The starting design was a 70-residue minibinder directed at a GAF domain-containing protein from Bacteroidia. It sat with its second strand paired to a target strand and its second helix resting against a neighbouring target helix and loops.

Target sequence: MSKKLEKYDRLYEQIKQYIVTTEDIWARLATMEAVLHHKMQTFFWTGVYVLVDDELLVRSYQGPVACQKLRHHTGVCWAAVSSGKTVIVPNVEEFPGHIACNSASKSEIVIPLRDREGKVFGCLDVDSDRPDAFDEEDEQGLCKILSLLYSN

Starting binder sequence: EAIAVPVRPDRLVIRRASPAAAARAAARADRNRRLLRGRLRGEEPDPGPDAPPVILTLDEFFEVLDELRQ

Modelled complex:
């Protein structure tokens, strides 16, 4: 197992312990964001957007102030929500029409968030100030942590 | 502007297409949209890491995504 995946596994166990006191997914998401953002040195911004009336609105996040609203068909978050798949952008300057909420962002991973029925209701969005910061191990680690969202 | 989407069943890795690939893709827009749609629906096996990416404009990409979401 790689060093990165071992780190994600340690964070998974820590988060699992923190979230046992509530089943509220919003408290759990905020906790996941805080732990991940504090521990992962490449995480410049870590946050959640949710679908509200065909727009993506920010909810909880860690990092500098971000866009409160993402218009339909703009940016990486909409690509993830609309496809239902994780989107990795190794260099955000290579995403045409990318709207930089913060100019320090260089790379991005976005993971769709699903309700208990599997319907996408939003996304977890992680930006780094380093290019090429995210790969399939980040997807694996983040998805494993997100599997705790509905755990008992 | 055109993007390159290496289509793997579980994730999308999005990069800018080269100018040469973008020029070739402009002539094949309908084919490229059908190909992306089929891969995102899971109608084709995982093409592997050596398969060529789907090349299309950002507008075409989101049009396909809208069709799949609806």

Binder residues 11–16 ran alongside target T86–E94, with L12 and I14 making backbone hydrogen bonds. On binder helix 2, L58, F61, F62 and L65 covered a surface that included target A79, S82 and F95. All structures and binding outcomes here are predictions, unsupported by experimental measurement. Each trial altered the parent, meaning the best design up to that point, and was compared with it.

Trial 1 tested L58S+L65D in helix 2, where L58 had packed on target F95 and P96, and L65 on target A79, S82 and S83. The variant was predicted to bind much worse, and no reliable complex emerged. Losing nonpolar bulk and placing a charge in the interface were both plausible causes.

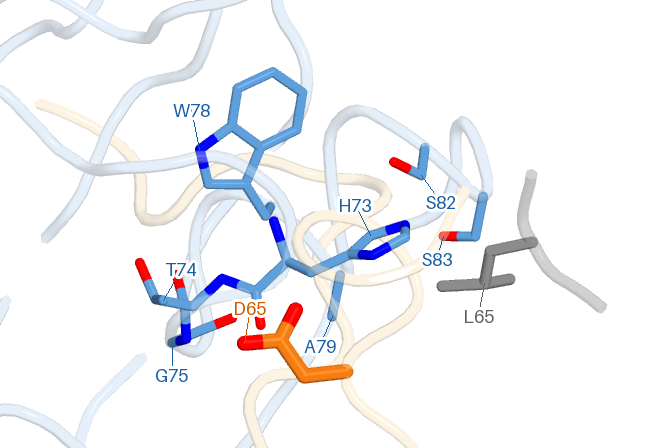
L65D, overlaid on the parent's pose near target A79, S82 and S83, with the old side chain gray, the new one orange and target residues blue. Each close-up shows one of several predicted models, with close polar atoms joined by dashes; the text goes by what most predictions agree on, which may be fewer bonds.

Trial 2 tested P9D+L12Y+I14V. The loop residue P9 had made a backbone hydrogen bond to target K85, while the paired strand residues L12 and I14 had flanked target V87. With these substitutions, predicted association deteriorated. The binder's placement became uncertain, perhaps because the reshaped strand side chains no longer fitted around V87.

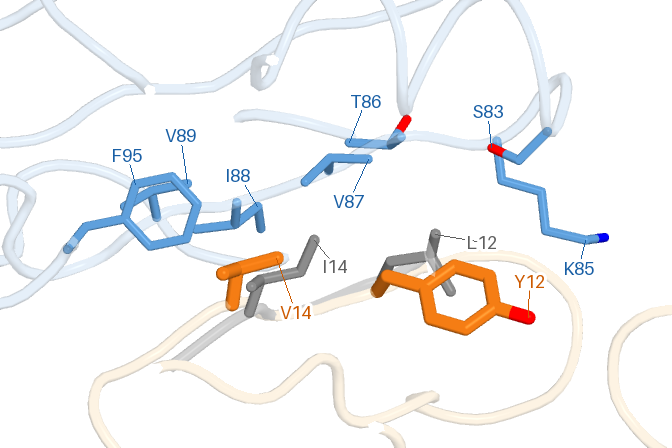
L12Y and I14V beside target K85, V87, I88 and F95.

Trial 3 tested I3N+R11Y+R16K. I3, in strand 1, had touched target P96; in strand 2, R11 had formed a salt bridge with target E139, and R16 had hydrogen-bonded to target E93 and E94. The predicted outcome was a large loss of affinity, with no dependable binding geometry. Removing R11's charge may have contributed, although its effect was not isolated.

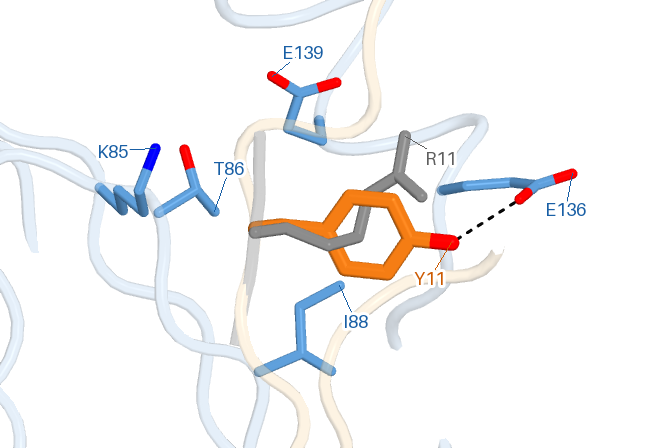
R11Y near target T86, E136 and E139.

Trial 4 tested F61Y+F62Y+D66S in helix 2. Both phenylalanines had contacted target A79, F62 had also met target H73 and W78, and D66 had hydrogen-bonded to target H72 and H73. All told, the variant was expected to bind more weakly. Its position was unresolved, leaving open whether the added ring hydroxyls or the lost carboxylate mattered more.

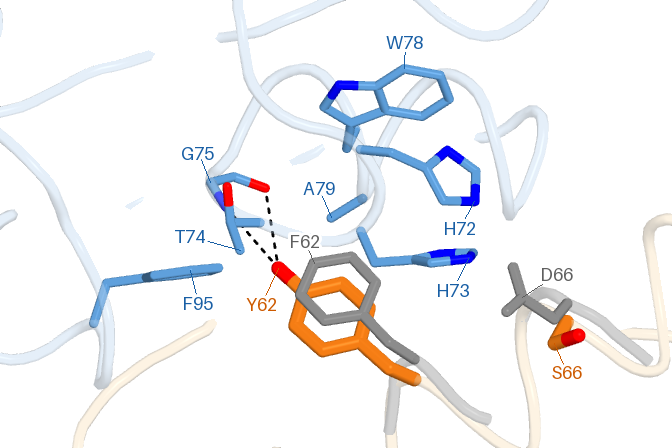
F62Y and D66S near target H72, H73, W78 and A79.

Trial 5 tested L58H+L65V, replacing the leucines that lay against target F95/P96 and A79/S82/S83, respectively. Relative to the parent, this did essentially nothing to predicted binding. H58 retained target F95, V65 retained both serines, and binder D66 gained a hydrogen bond to target S82. A ring at 58 and a smaller nonpolar group at 65 apparently preserved enough packing.

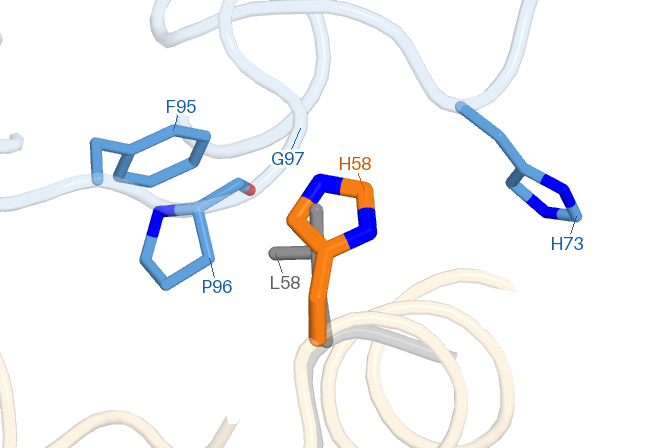
L58H beside target F95 and P96.

Trial 6 tested L58F alone, at the leucine touching target F95 and P96. The variant was predicted to bind better. F58 kept both contacts and reached target T74, suggesting that a larger nonpolar ring suited this aromatic and proline surface. Nearby, binder D66 lost its hydrogen bonds to the target histidines, while binder R69 gained one to H73. L58F was carried forward.

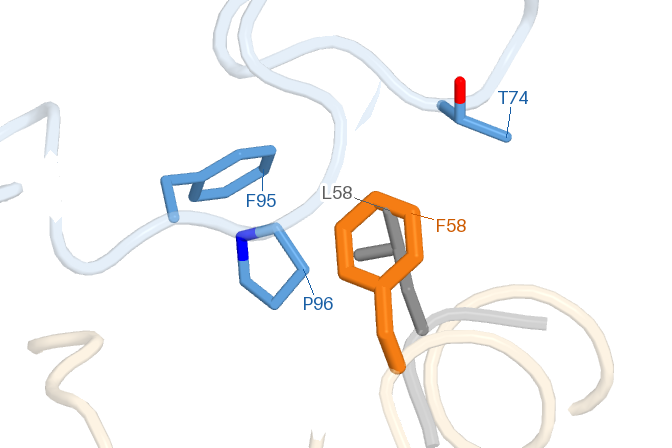
L58F with target T74, F95 and P96.

Trial 7 tested L65F, at the helix 2 leucine resting on target A79, S82 and S83. Modelled association deteriorated sharply, and the binder could not be placed reliably. Since valine had been tolerated in trial 5, the likely problem was too little room for a rigid ring against these short helical side chains.

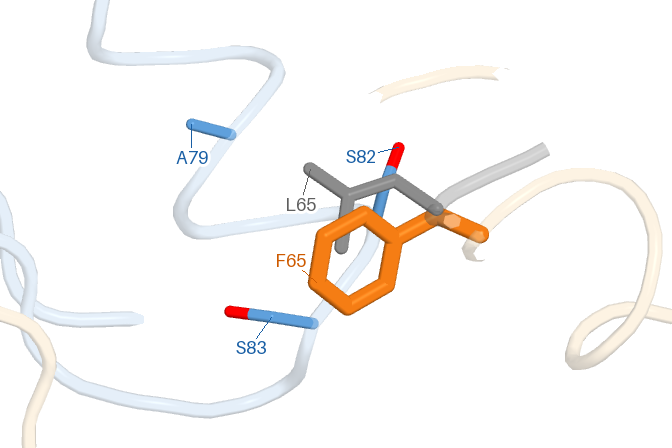
L65F facing target A79, S82 and S83.

Trial 8 tested I14N+R16H+R69K. I14 had packed on target V87 and F95, R16 had hydrogen-bonded to the backbone of target E93, and R69, in helix 2, had contacted target H73 and S82. The prediction was a large loss of affinity, without a well-defined complex. A polar amide probably suited the V87/F95 patch poorly, though either arginine replacement could also have been responsible.

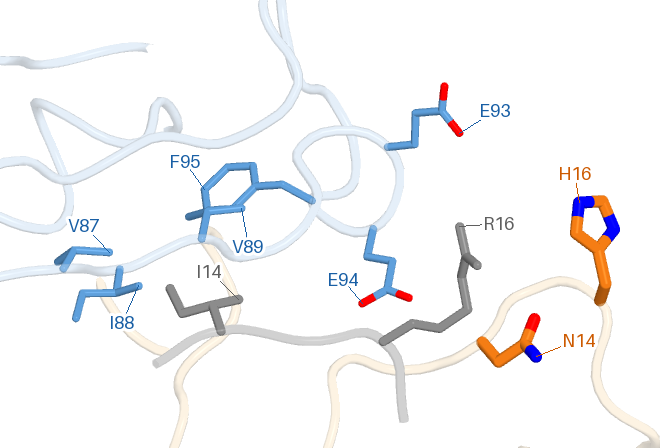
I14N and R16H, overlaid on the parent's pose near target V87, E93, E94 and F95.

Trial 9 tested D10N+F62W. The loop residue D10 had made a backbone hydrogen bond with target T86 while lying near the like-charged target E139; F62 had packed on target H73, T74, A79 and F95. Overall, the variant was predicted to bind more strongly. N10 kept the backbone bond without the charge. W62 hydrogen-bonded to the H73 backbone and packed on H73, W78 and A79, and binder D66 regained its bond to H73. Relieved repulsion and the indole's hydrogen-bond donor could each have helped, and both substitutions were kept.

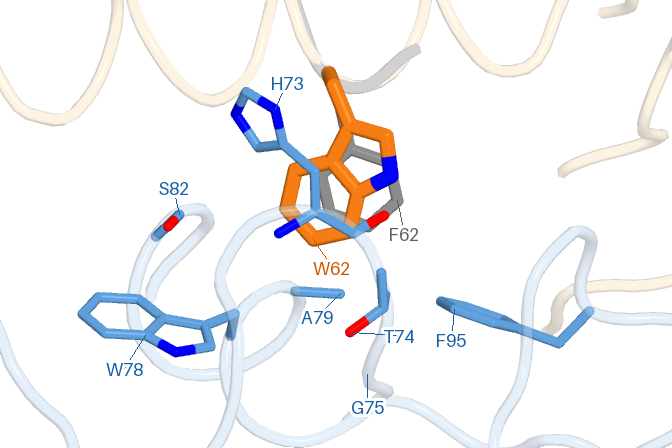
F62W among target H73, T74, W78 and A79.

Trial 10 tested I14L+L65G, at the strand residue touching target V87 and F95 and the helix residue covering target A79, S82 and S83. The substitutions greatly reduced predicted binding and left no trustworthy pose. Glycine removes side-chain packing and tends to destabilize helices, while leucine favors strands less than isoleucine does; either could have mattered.

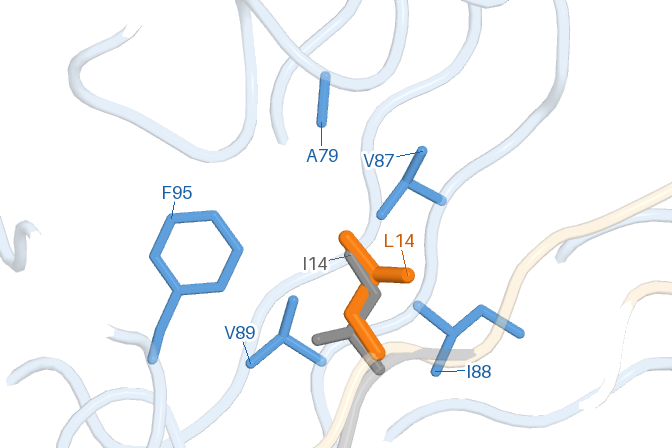
I14L near target V87, I88 and F95.

Trial 11 tested R11E+R16H in strand 2. R11 had formed salt bridges with target E136 and E139, and R16 had hydrogen-bonded to target E93 and E94. The variant was predicted to bind much worse, with no settled placement. Both ends of the strand faced glutamates, so reversing one positive charge and largely removing the other was probably unfavorable.

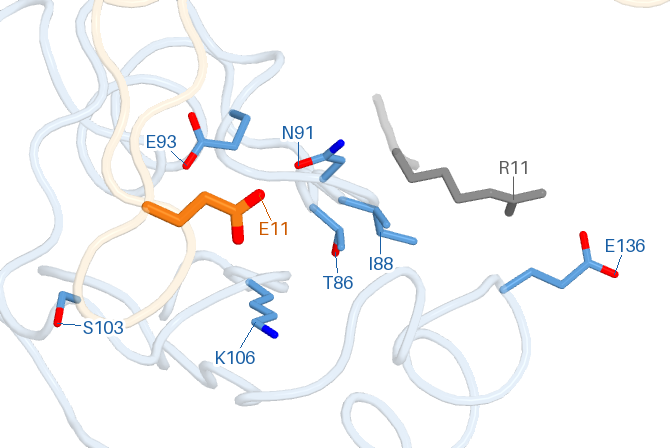
R11E, overlaid on the parent's pose near target T86, I88 and E136.

Trial 12 tested R16Y+R69K. R16 had engaged target E93 and E94, and R69 had formed a salt bridge with target D54 and touched target S82. Predicted association deteriorated. Y16 still bonded to the E93 backbone and also reached P96, but K69 lacked the salt bridge, and binder W62 lost its hydrogen bond to target H73. The added packing apparently did not offset the polar losses.

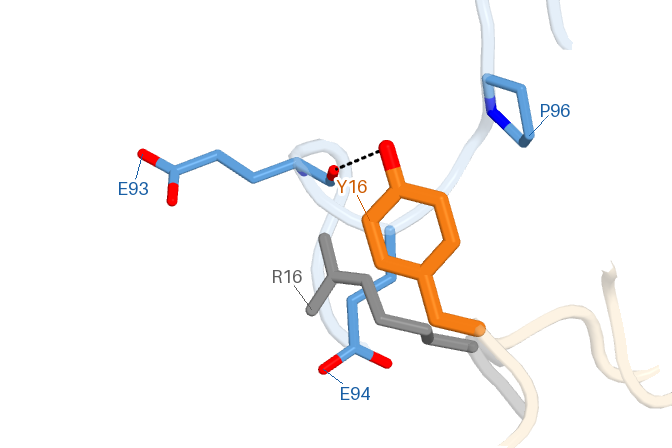
R16Y beside target E93, E94 and P96.

Trial 13 tested E1Q+L12R. The terminal E1 had only grazed target P96, whereas L12 had paired with target T86 and I88 and packed on V87. The computed outcome was a large loss of affinity, and no credible bound arrangement was found. L12R was the likelier cause, as it put a positive charge beside nonpolar V87 and near target K85.

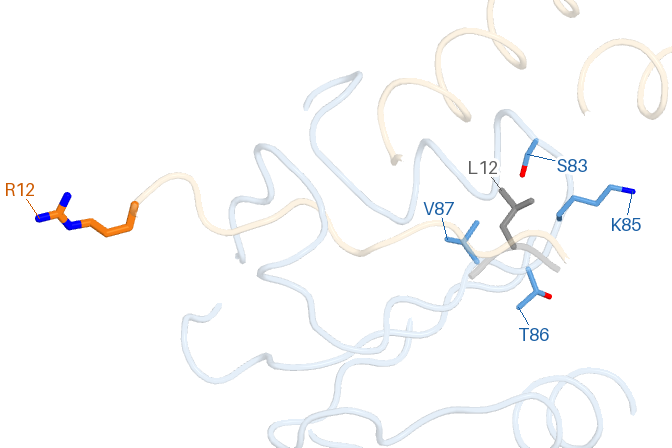
L12R, overlaid on the parent's pose near target K85, T86 and V87.

Trial 14 tested P6Q+L40V+L68V. P6, in strand 1, had made no consistent target contact; L40, in helix 1, had touched target S83; and L68, in helix 2, had just brushed target S82. Taken together, the variant was predicted to bind much more strongly. Q6 and V68 made no new contacts, but V40 and binder L12 reached target K85, binder W62 reached target T74, and binder D66 packed on target H73. Smaller side chains may have let the binder settle closer, though these modest changes did not clearly explain so large a gain. All three substitutions were carried forward.

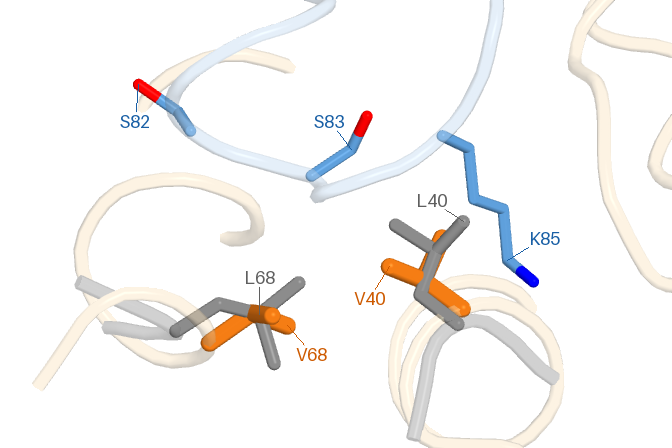
L40V and L68V near target S82, S83 and K85.

Trial 15 tested F61P, at the helix 2 ring lying on target A79. This greatly reduced predicted binding. P61 made no lasting target contact, binder F58 lost target F95, and binder W62 lost its hydrogen bond to target H73. Proline probably distorted the helix as well as removing the ring, which would account for the effects on its neighbours.

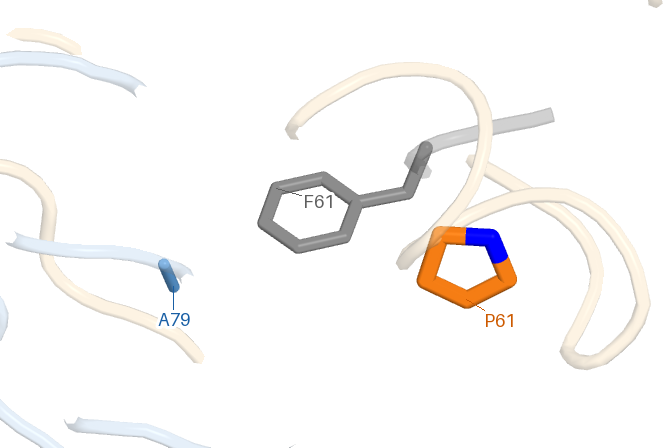
F61P opposite target A79.

Trial 16 tested R11S+V13T+W62Y. R11 had contacted target T86, E136 and E139, the strand residue V13 had touched target P90, and W62 had bonded to the backbone of target H73. The variant was predicted to bind worse. S11 retained only T86, T13 added I88, and Y62 bonded instead to the G75 and A79 backbone. Binder R8 formed a salt bridge with target E136, but the new interactions seemingly did not make up for those lost.

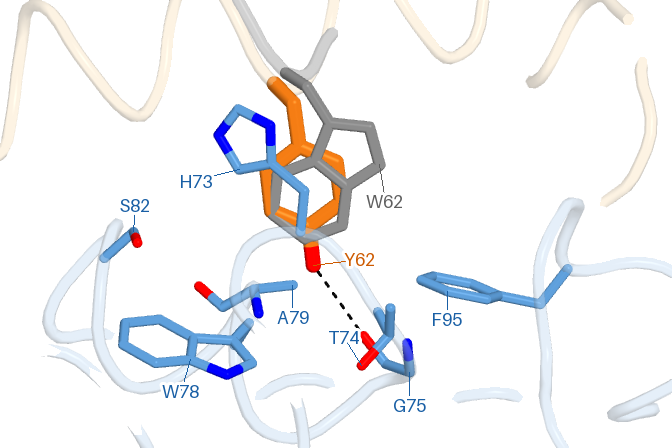
W62Y among target H73, G75, W78 and A79.

Trial 17 tested T57S+D59E, in strand 3 and helix 2, where neither residue had regularly touched the target. Modelled association held about level. Both replacements stayed clear of the target, although binder W62 gained contact with target F95. Conservative changes outside the interface probably had little to disturb, and the parent was retained.

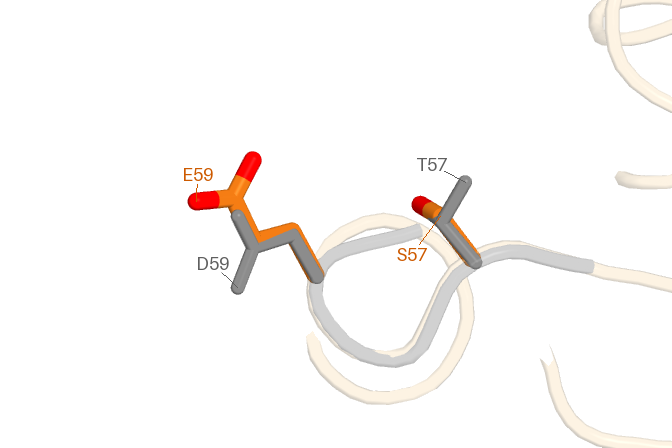
T57S and D59E, with no target residue close enough to be drawn.

Trial 18 tested N10H+I14F+W62Y. N10 had made a backbone bond with target T86, I14 had packed on target V87 and F95, and W62 had bonded to target H73. The predicted outcome was a large loss of affinity. H10 kept its bond, F14 added target V89, and Y62 again bonded to target G75 and A79. However, binder R11, R15 and R16 lost interactions with target E136, P90 and E93, respectively. The bulkier F14 may have displaced the strand, although W62Y could have shared the blame.

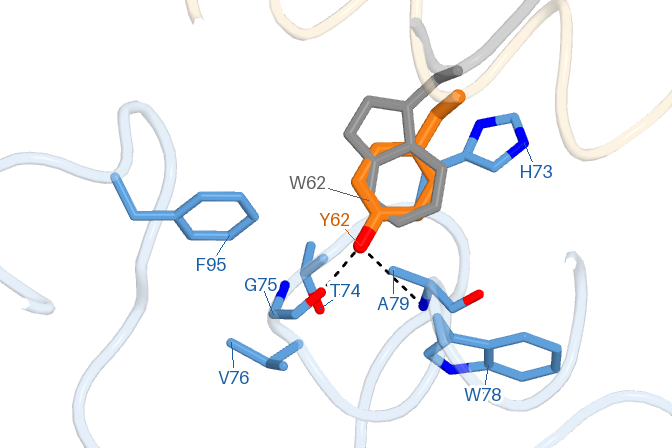
W62Y near target H73, G75, W78 and A79.

Trial 19 tested N10D+R16Y. N10 had paired with the backbone of target T86, and R16 had made a salt bridge with target E94 and a hydrogen bond to the E93 backbone. In all, the variant was expected to bind much more weakly. D10 again put negative charge near target E139, while Y16 packed on E93, E94 and P96 but lost both of those polar interactions. Poorer charge complementarity at both ends of the strand was a likely explanation.

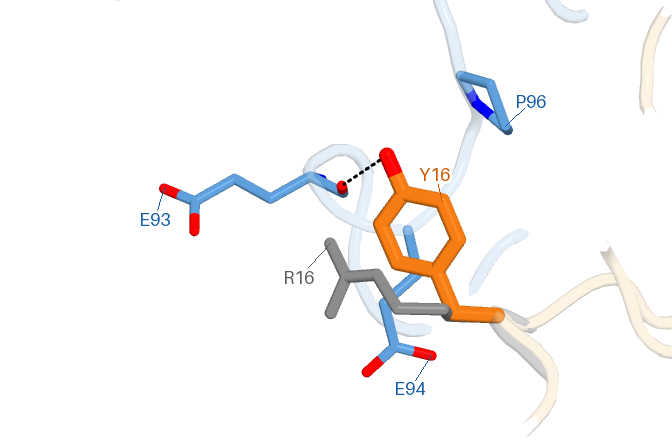
R16Y with target E93, E94 and P96.

The best design overall was that of trial 14, carrying P6Q+D10N+L40V+L58F+F62W+L68V. It was predicted to bind far better than the starting design, with a confidently modelled interface.

Final binder sequence: EAIAVQVRPNRLVIRRASPAAAARAAARADRNRRLLRGRVRGEEPDPGPDAPPVILTFDEFWEVLDEVRQ

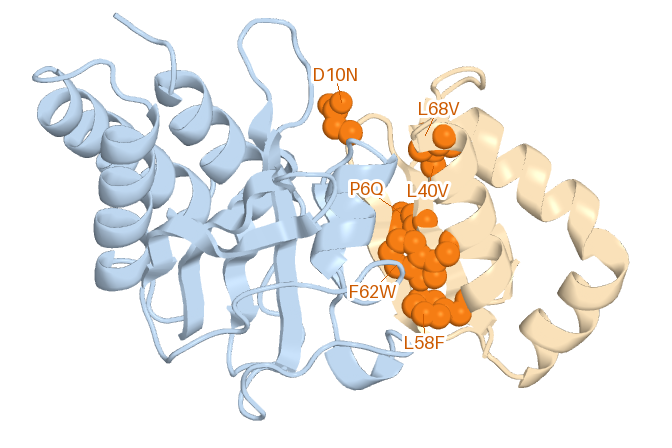
The final complex, with the target pale blue, the binder pale orange and side chains that differ from the start as orange spheres.

The predictions favored a binder that paired a strand with target T86–I88, using aliphatic L12 and I14 around target V87. Near the target glutamates, they favored neutral N10 and arginines at 11 and 16. Variants that replaced any of residues 11, 12, 14 or 16 all fared worse, though these substitutions were never tested alone.

On helix 2, the favored side chains were phenylalanine at 58 for target F95 and P96, phenylalanine at 61 over target A79, tryptophan at 62 for packing and a backbone bond at target H73, and a moderate aliphatic residue at 65. Binder D66 and R69 supplied polar contacts with target H73 and D54. Valines at 40 and 68, together with Q6, were favored as a set. The clearest things to avoid were proline at 61 and phenylalanine at 65. Combined substitutions also argued against charge at 12 or 65, glycine at 65, and acidic residues at 10 or 11.